# Fitting a nanobody to the strands and acidic tail of a Rieske protein

How can one binder satisfy exposed backbone, greasy side chains and negative charge all at once? That is the problem posed by this site on a bacterial Rieske domain-containing protein, where short strands bearing hydrophobic residues lie beside a glutamate-rich C-terminal tail. The structures and outcomes described here are predictions from a structural model and have not been verified by measurement.

Target sequence: MKVEESYIVRRRFLSSMLAGGGAALGTGVAVPLTYYAGNLREEPPLAFLAIPKAEYDLAPGKAKLMMYGRIPALLIRTPQPESALKVLVAICTHLDCTVGYKEDENRIFCACHEGYYDVDGRVLAGPPPKPLREFHQKELADGTLVIALEKENLEKTLEEPNA

Starting nanobody: DVQLVESGGGLVNPGGSLRLSCAASGRTSSTHSFGWFRQAPGKEREFVVAILRTRSGNDAVSLEGRFTISRDNAKNTVYLQINSLRPEDTAVYYCASFPASPVVEVYPGSPDMYWGQGTLVTVSS

The predicted pose of the binder on its target:
Amino acid sequence: MKVEESYIVRRRFLSSMLAGGGAALGTGVAVPLTYYAGNLREEPPLAFLAIPKAEYDLAPGKAKLMMYGRIPALLIRTPQPESALKVLVAICTHLDCTVGYKEDENRIFCACHEGYYDVDGRVLAGPPPKPLREFHQKELADGTLVIALEKENLEKTLEEPNA
Amino acid sequence: DVQLVESGGGLVNPGGSLRLSCAASGRTSSTHSFGWFRQAPGKEREFVVAILRTRSGNDAVSLEGRFTISRDNAKNTVYLQINSLRPEDTAVYYCASFPASPVVEVYPGSPDMYWGQGTLVTVSS
């Protein structure tokens, strides 16, 4: 009679399937969690970003995203007249979506929940609860742009005197 | 291809002064900008001051009136003068340099930068 052998084989098969399924599910959760946690590792904050003229030489009414470490920075050359360079943290103050520049409206837009800011980062419309943060900036004599989140770091960044 | 050698560290009493030196060598080092960082025991490396190379510049601005940075282009050497030393100034001081281009992220351990080995400053309590 093979009933006892069939029962034992079935139990071992079911145990292997449950163990294998548990391992697959555990891996499927653990891998994303460790990847997410790894991305939360703190890197040293930037003291400043030094940008050569060619990288921020924007036509009036144009904008560019670049990275300040892990923080997106939105560079905007505002339209004429009185064109100026604005540099803002490109993270929406509502739920941290990356914002962009709307050229035809001269405004900053967050597509996630239709938030609007002016080029100084002030809230114009939608759910954002507070303004965008603006980078401190200093343009050097050779055209290099220095940007920093902390004004103190910009003040500690000095130009070599004339030789 | 740029090499940096710090010197001038040592043991000092509170209220004393030190001048740290950073001698730069290498073909392109004469066009680089320079900075000083420091790392106290058990702390993260922090930015102290930088001097950027430009055609026209300003004099160094003192940090609380105690730190002065200067450059001697003939010797290709950057100095950090630290006055009125305090126990919290105890740290390893690192010189760093970087080119004007491309975009440079300035922070401790940046791969865009060249680093010296550091010089220890100890201020007794």

Residues are numbered sequentially along each chain, without an antibody numbering scheme. At the start, the binder's CDR2 pairs backbone to backbone with the target's Lys156, Leu158 and Glu160, while CDR3 does the same with the target's Ala47, Phe48 and Ala50. Each round alters the working design, the best binder so far, and is compared with it.

## 1. What does N58Y do in CDR2?

Result: Predicted affinity is lower, so the starting design stays. Neither asparagine nor tyrosine makes a steady contact with the target here, which leaves the loss unexplained.

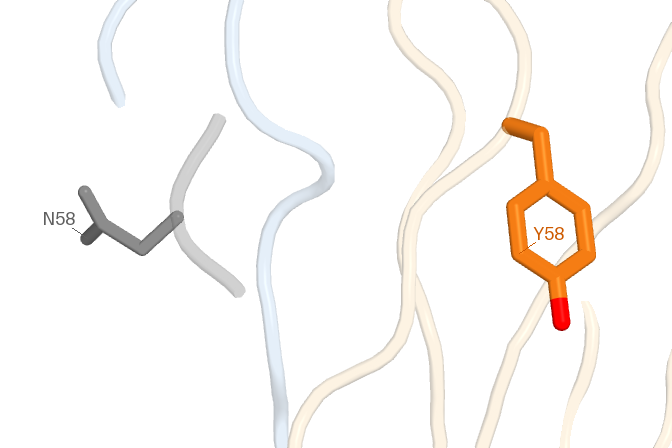
N58Y, with the old binder overlaid on the new pose, the old side chain gray and the new one orange; target residues, blue in these close-ups, are too distant to appear. Throughout, dashed lines are the polar contacts of just the one model drawn; a bond that most other predictions lack is treated as absent in the text.

## 2. How does T54N/V103N affect the two loops?

Result: The pair is expected to reduce affinity and is dropped. In CDR2, Thr54 packs against the target's Leu140 and Asp142, whereas asparagine hydrogen-bonds to Glu160 and Asn162 instead. In CDR3, Val103 rests on the target's Leu49, Ile51, Pro52 and Glu55, a patch that asparagine only grazes. New polar bonds may not repay the lost hydrophobic packing, though neither change is isolated.

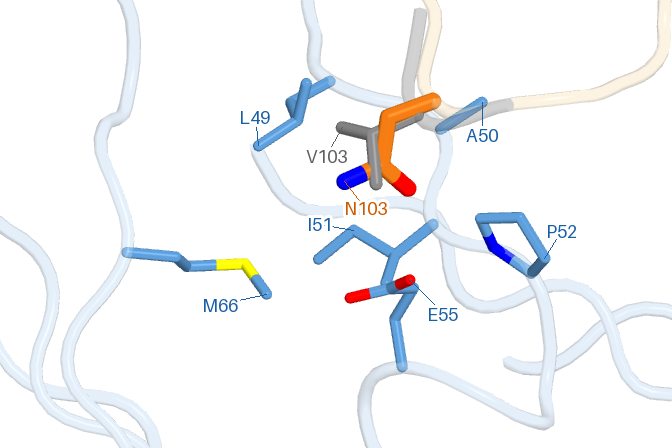
V103N beside target Leu49, Ile51, Pro52 and Glu55.

## 3. What happens with P102R in CDR3?

Result: Predicted affinity is higher, and Arg102 joins the working design. Like proline, it only brushes the target's Ala50 and Pro52. The new contacts are in CDR2, where Arg53 packs against the target's Glu160 and Thr54 hydrogen-bonds to Glu159. A freer loop or added positive charge near an acidic site might help indirectly.

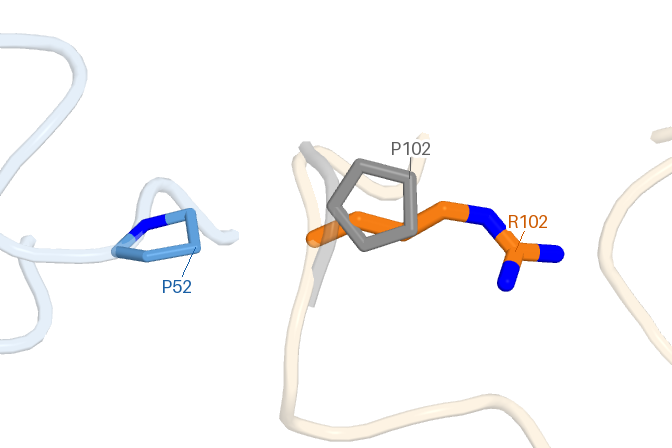
P102R near target Pro52.

## 4. What does V103P do next door?

Result: This change is expected to reduce affinity, so valine stays. Val103 covers the target's Leu49, Ile51 and Glu55; proline keeps Glu55 but trades the other two for Pro52 and Met66. Its ring may be a poorer match for those branched hydrophobic side chains.

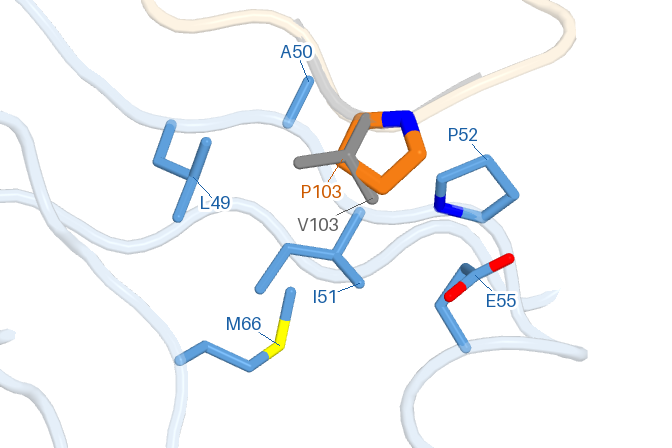
V103P among target Leu49, Ile51, Pro52, Glu55 and Met66.

## 5. How does N58Q/Y107I fare?

Result: Predicted affinity is lower, and neither change is kept. Asn58 now touches the target's Ala163, a contact glutamine lacks. In CDR3, isoleucine retains Tyr107's packing on the target's Leu46 and adds Pro45. Binder Arg53 stops packing on Glu160 and Arg55 loses its hydrogen bond to Asn162, so the cost may lie along the target's tail.

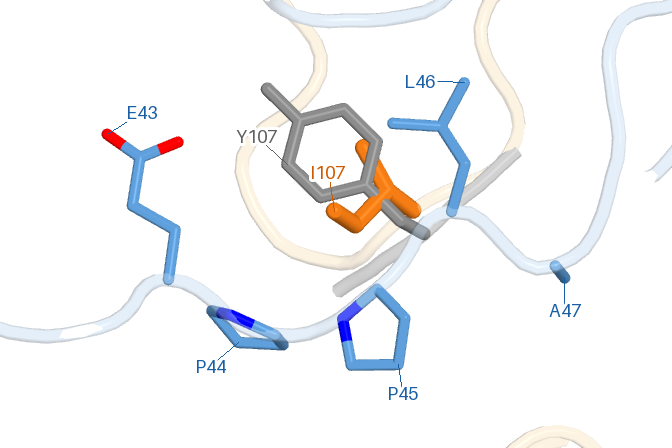
Y107I beside target Pro44, Pro45 and Leu46.

## 6. What follows from A100F/V106Y in CDR3?

Result: Predicted affinity is far lower, and the pair is discarded. Ala100 sits at the fringe of the target's Pro52, while Val106 packs against Phe48 and forms backbone hydrogen bonds with Ala47 and Phe48. The variant has no reliably modelled position on the target. Aromatic bulk may crowd the paired strands, but either change could be responsible.

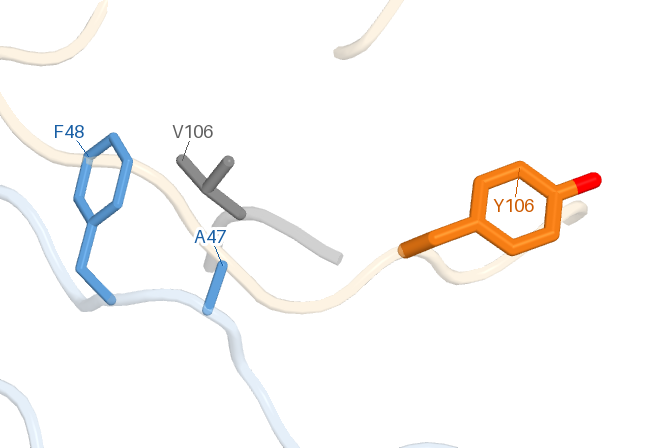
V106Y overlaid on the earlier design's pose, with target Ala47 and Phe48.

## 7. What is the effect of T54D in CDR2?

Result: It is expected to reduce affinity sharply, so Thr54 remains. Threonine packs on the target's Leu140, Asp142 and Glu159 and hydrogen-bonds to Glu159. Aspartate instead puts a negative charge against Glu160, which loses its backbone bond to binder Leu52 and its salt bridge to Arg53. Repulsion probably unsettles the tail more than a new bridge from binder Arg55 to target Asp142 can offset.

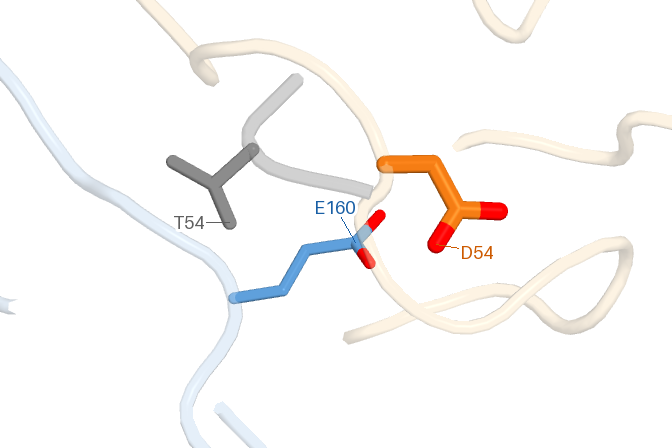
T54D beside target Glu160, with the old binder overlaid on the new pose.

## 8. What does V104T do in CDR3?

Result: Predicted affinity is much lower, and valine is retained. Both residues make the same backbone hydrogen bond to the target's Ala50, yet the pose shifts. Framework Phe47 leaves the target's Asn153 and Lys156, and framework Val49 leaves Leu158. Replacing a methyl group with a hydroxyl may disturb the loop's own packing, though the local contacts do not show this.

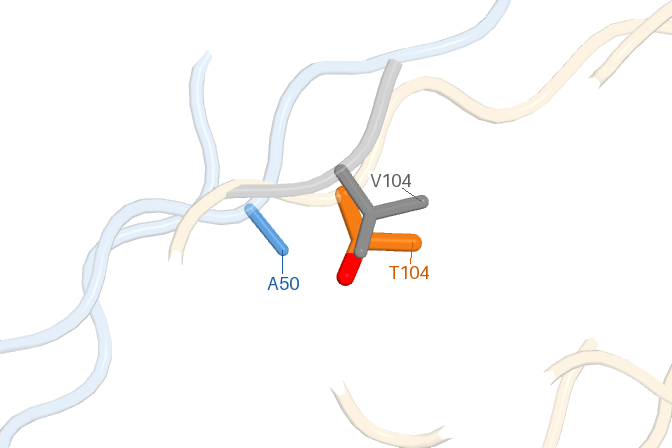
V104T beside target Ala50.

## 9. How does T28I/E105Q play out?

Result: The pair is expected to enhance affinity, and both changes carry forward. Position 28 in CDR1 has no steady target contact either way. In CDR3, Gln105 preserves glutamate's packing on the target's Leu46 and Leu49 and its hydrogen bond to the Gly69 backbone, adding another to the Met67 backbone. A neutral amide that can donate hydrogen bonds plausibly suits this spot, although its share is not isolated. Binder Thr54's bond to Glu159 and Arg53's packing on Glu160 lapse.

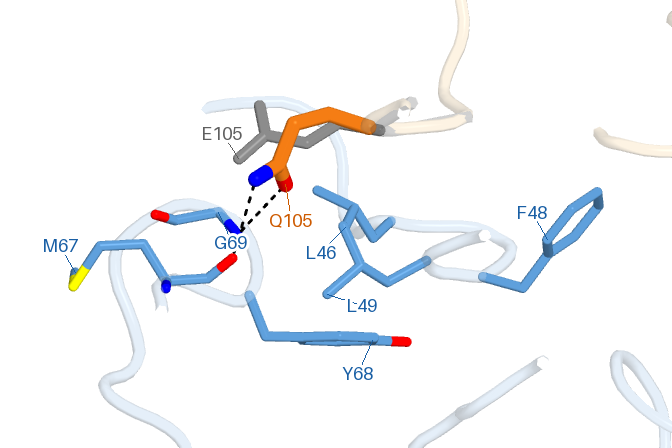
E105Q with target Leu46, Leu49, Met67 and Gly69.

## 10. What comes of R55D in CDR2?

Result: Predicted affinity is lower, so Arg55 stays. Arginine packs against and hydrogen-bonds to the target's Asn162, while aspartate makes no lasting contact. The shorter reach and the negative charge both seem ill suited to the acidic tail.

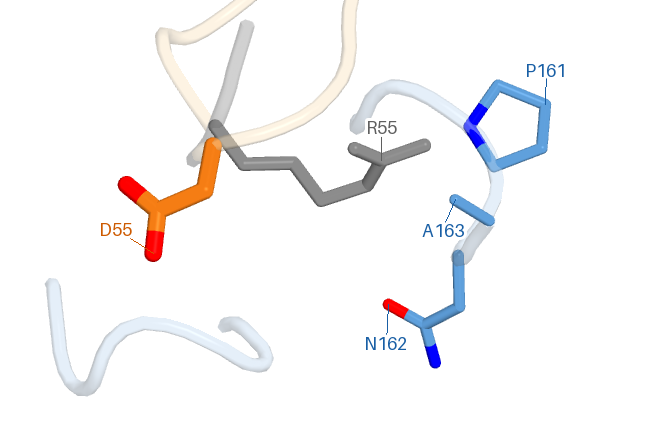
R55D near target Pro161, Asn162 and Ala163.

## 11. What does A100L do in CDR3?

Result: Predicted affinity is higher, and Leu100 enters the working design. Alanine only skims the target's Pro52; leucine also lightly reaches Ala50, Leu140 and Thr144. Binder Thr54 regains its bond to Glu159, and Val103 exchanges the target's Ile51 for Met66. Leucine may fill spare room with a flexibility that the phenylalanine of round 6 lacks.

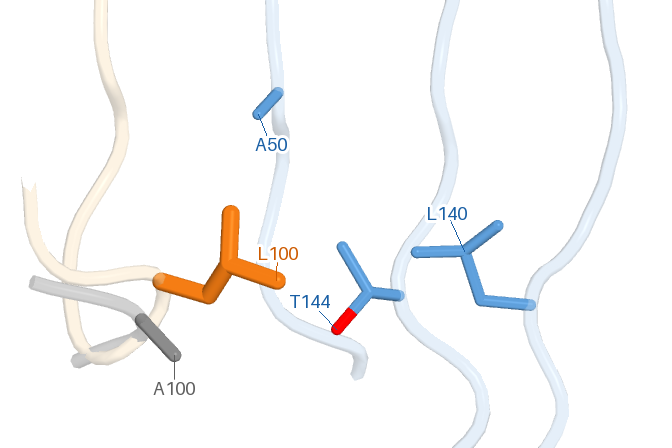
A100L near target Ala50, Leu140 and Thr144.

## 12. How does R53S/M113L compare?

Result: Predicted affinity is about the same, and the working design stands. In CDR2, serine replaces Arg53's salt bridge to the target's Glu160 with a hydrogen bond and packing. Binder Asp59 comes close to that like charge, and Thr54 loses its bond to Glu159. Position 113 in CDR3 stays clear of the target. Gains and losses may cancel.

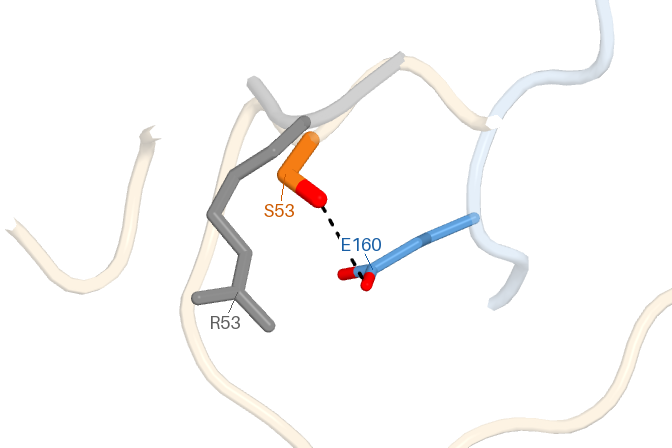
R53S beside target Glu160.

## 13. What about S56G in CDR2?

Result: No real change in affinity is expected, and serine is kept. Both residues make only glancing contact with the target's Ala163, so the side chain apparently contributes little.

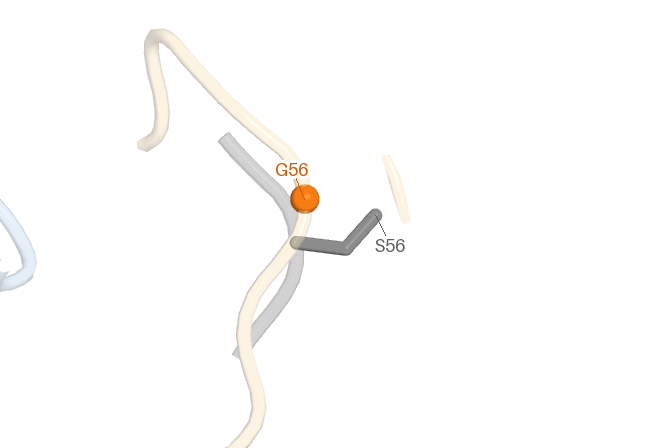
S56G, with no target residue near enough to draw.

## 14. What happens with A50L in the binder's CDR2?

Result: A large reduction in affinity is predicted, so alanine stays. Leucine still packs on the target's Phe48 and keeps the backbone bonds to Lys156 and Leu158. Further along, however, binder Leu52 loses its backbone bond to Glu160, and Thr54 loses Leu140 and its bond to Glu159. The extra bulk probably wedges the paired strands apart.

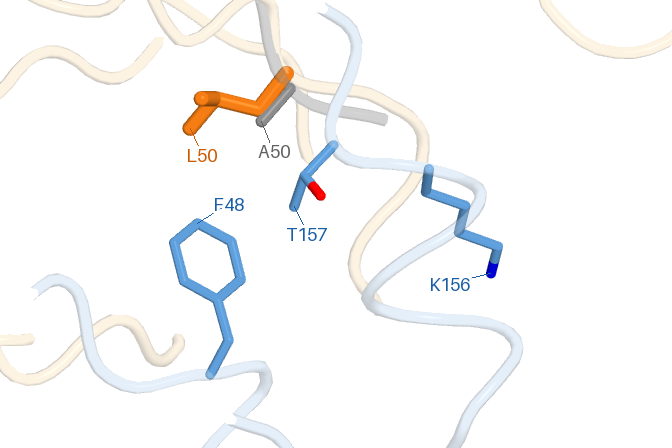
A50L against target Phe48, Lys156 and Thr157.

## 15. What does V103P do in the current CDR3?

Result: Predicted affinity is essentially unchanged, and valine remains. Both residues pack on the target's Pro52, Glu55 and Met66, with only valine reaching Leu49. Binder Asp59 also loses contact with Pro161. Unlike in round 4, there is no contact with the target's Ile51 to give up, which may explain the different outcome.

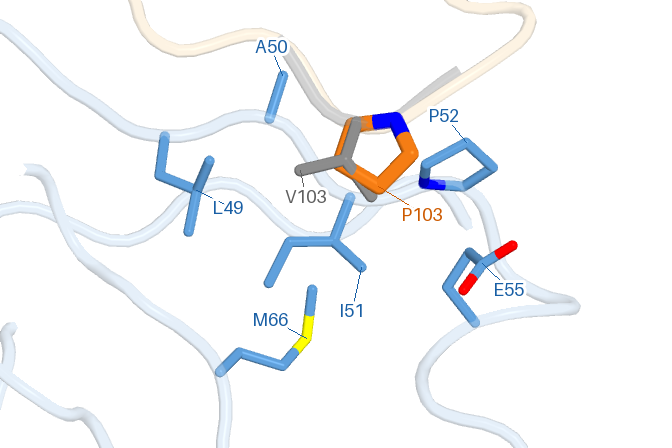
V103P among target Leu49, Pro52, Glu55 and Met66.

## 16. How does R55S/R102V affect the complex?

Result: The pair is expected to reduce affinity greatly and is rejected. It removes CDR2 Arg55, which bonds to the target's Asn162, and CDR3 Arg102, which lightly touches Ala50 and Pro52. The model cannot place this variant with confidence. Losing positive charge near an acidic site is a possible cause, but the two changes cannot be separated.

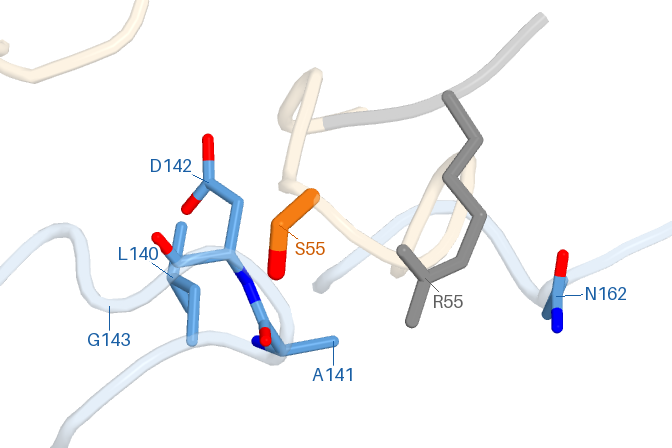
R55S overlaid on the earlier design's pose, near target Leu140, Asp142 and Asn162.

## 17. What does Y107S do in CDR3?

Result: Predicted affinity holds about level, and tyrosine stays. Tyr107 packs on the target's Pro44 and Leu46; serine keeps only Leu46, while framework Phe37 gains contact with the target's Ala47. The aromatic ring seems dispensable.

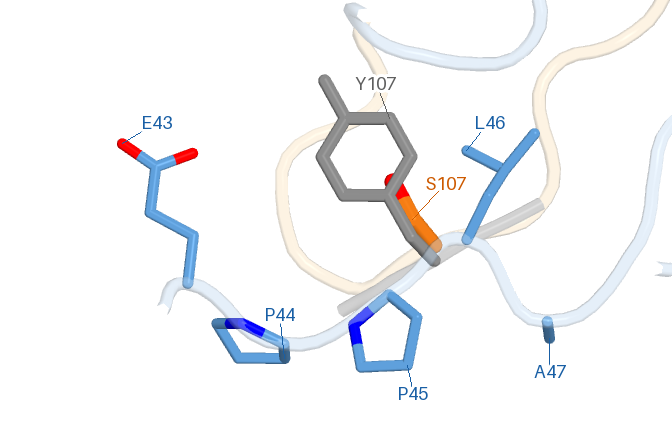
Y107S beside target Pro44 and Leu46.

## 18. What does R53S do by itself?

Result: It is expected to leave affinity much as it was, so Arg53 is retained. The salt bridge to the target's Glu160 gives way to a faint contact. As in round 12, this bridge appears to add little, perhaps because framework Arg71 also pairs with that glutamate in the working design.

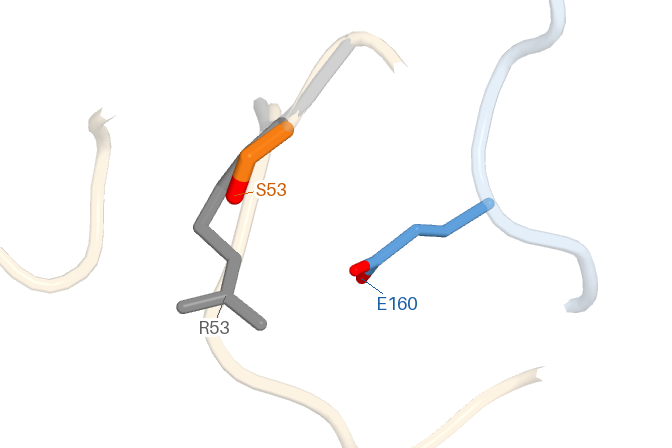
R53S near target Glu160.

## What does this target want from a binder?

The best design emerges from round 11 and carries T28I/A100L/P102R/E105Q. Its predicted affinity is far higher than that of the start, and its interface is modelled with confidence.

Final nanobody: DVQLVESGGGLVNPGGSLRLSCAASGRISSTHSFGWFRQAPGKEREFVVAILRTRSGNDAVSLEGRFTISRDNAKNTVYLQINSLRPEDTAVYYCASFPLSRVVQVYPGSPDMYWGQGTLVTVSS

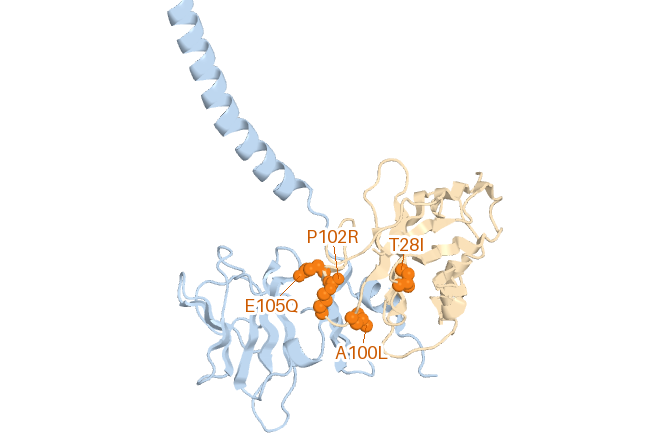
The final complex, with the target pale blue, the binder pale orange and the side chains that differ from the start as orange spheres.

The predictions favor keeping both stretches of backbone pairing: binder Ala50 and Leu52 with the target's Lys156 to Glu160, and binder Val104 and Val106 with the target's Ala47 to Ala50. Binder Phe47, Ala50, Leu52, Phe98 and Val106 surround the target's Phe48 in a hydrophobic cluster.

In CDR2, they favor a small residue at 50, threonine at 54 and arginine at 55, with Asn58 left alone. In CDR3, they favor leucine at 100, arginine at 102, a compact hydrophobic residue at 103 (most reliably valine), valine at 104 and, on the evidence of a paired change, glutamine at 105. Positions 53, 56 and 107 tolerate smaller side chains.

The predictions argue against negative charge at 54 or 55 beside the acidic tail, extra bulk at 50 and a hydroxyl at 104, as well as adding aromatic rings at both 100 and 106 or removing both Arg55 and Arg102.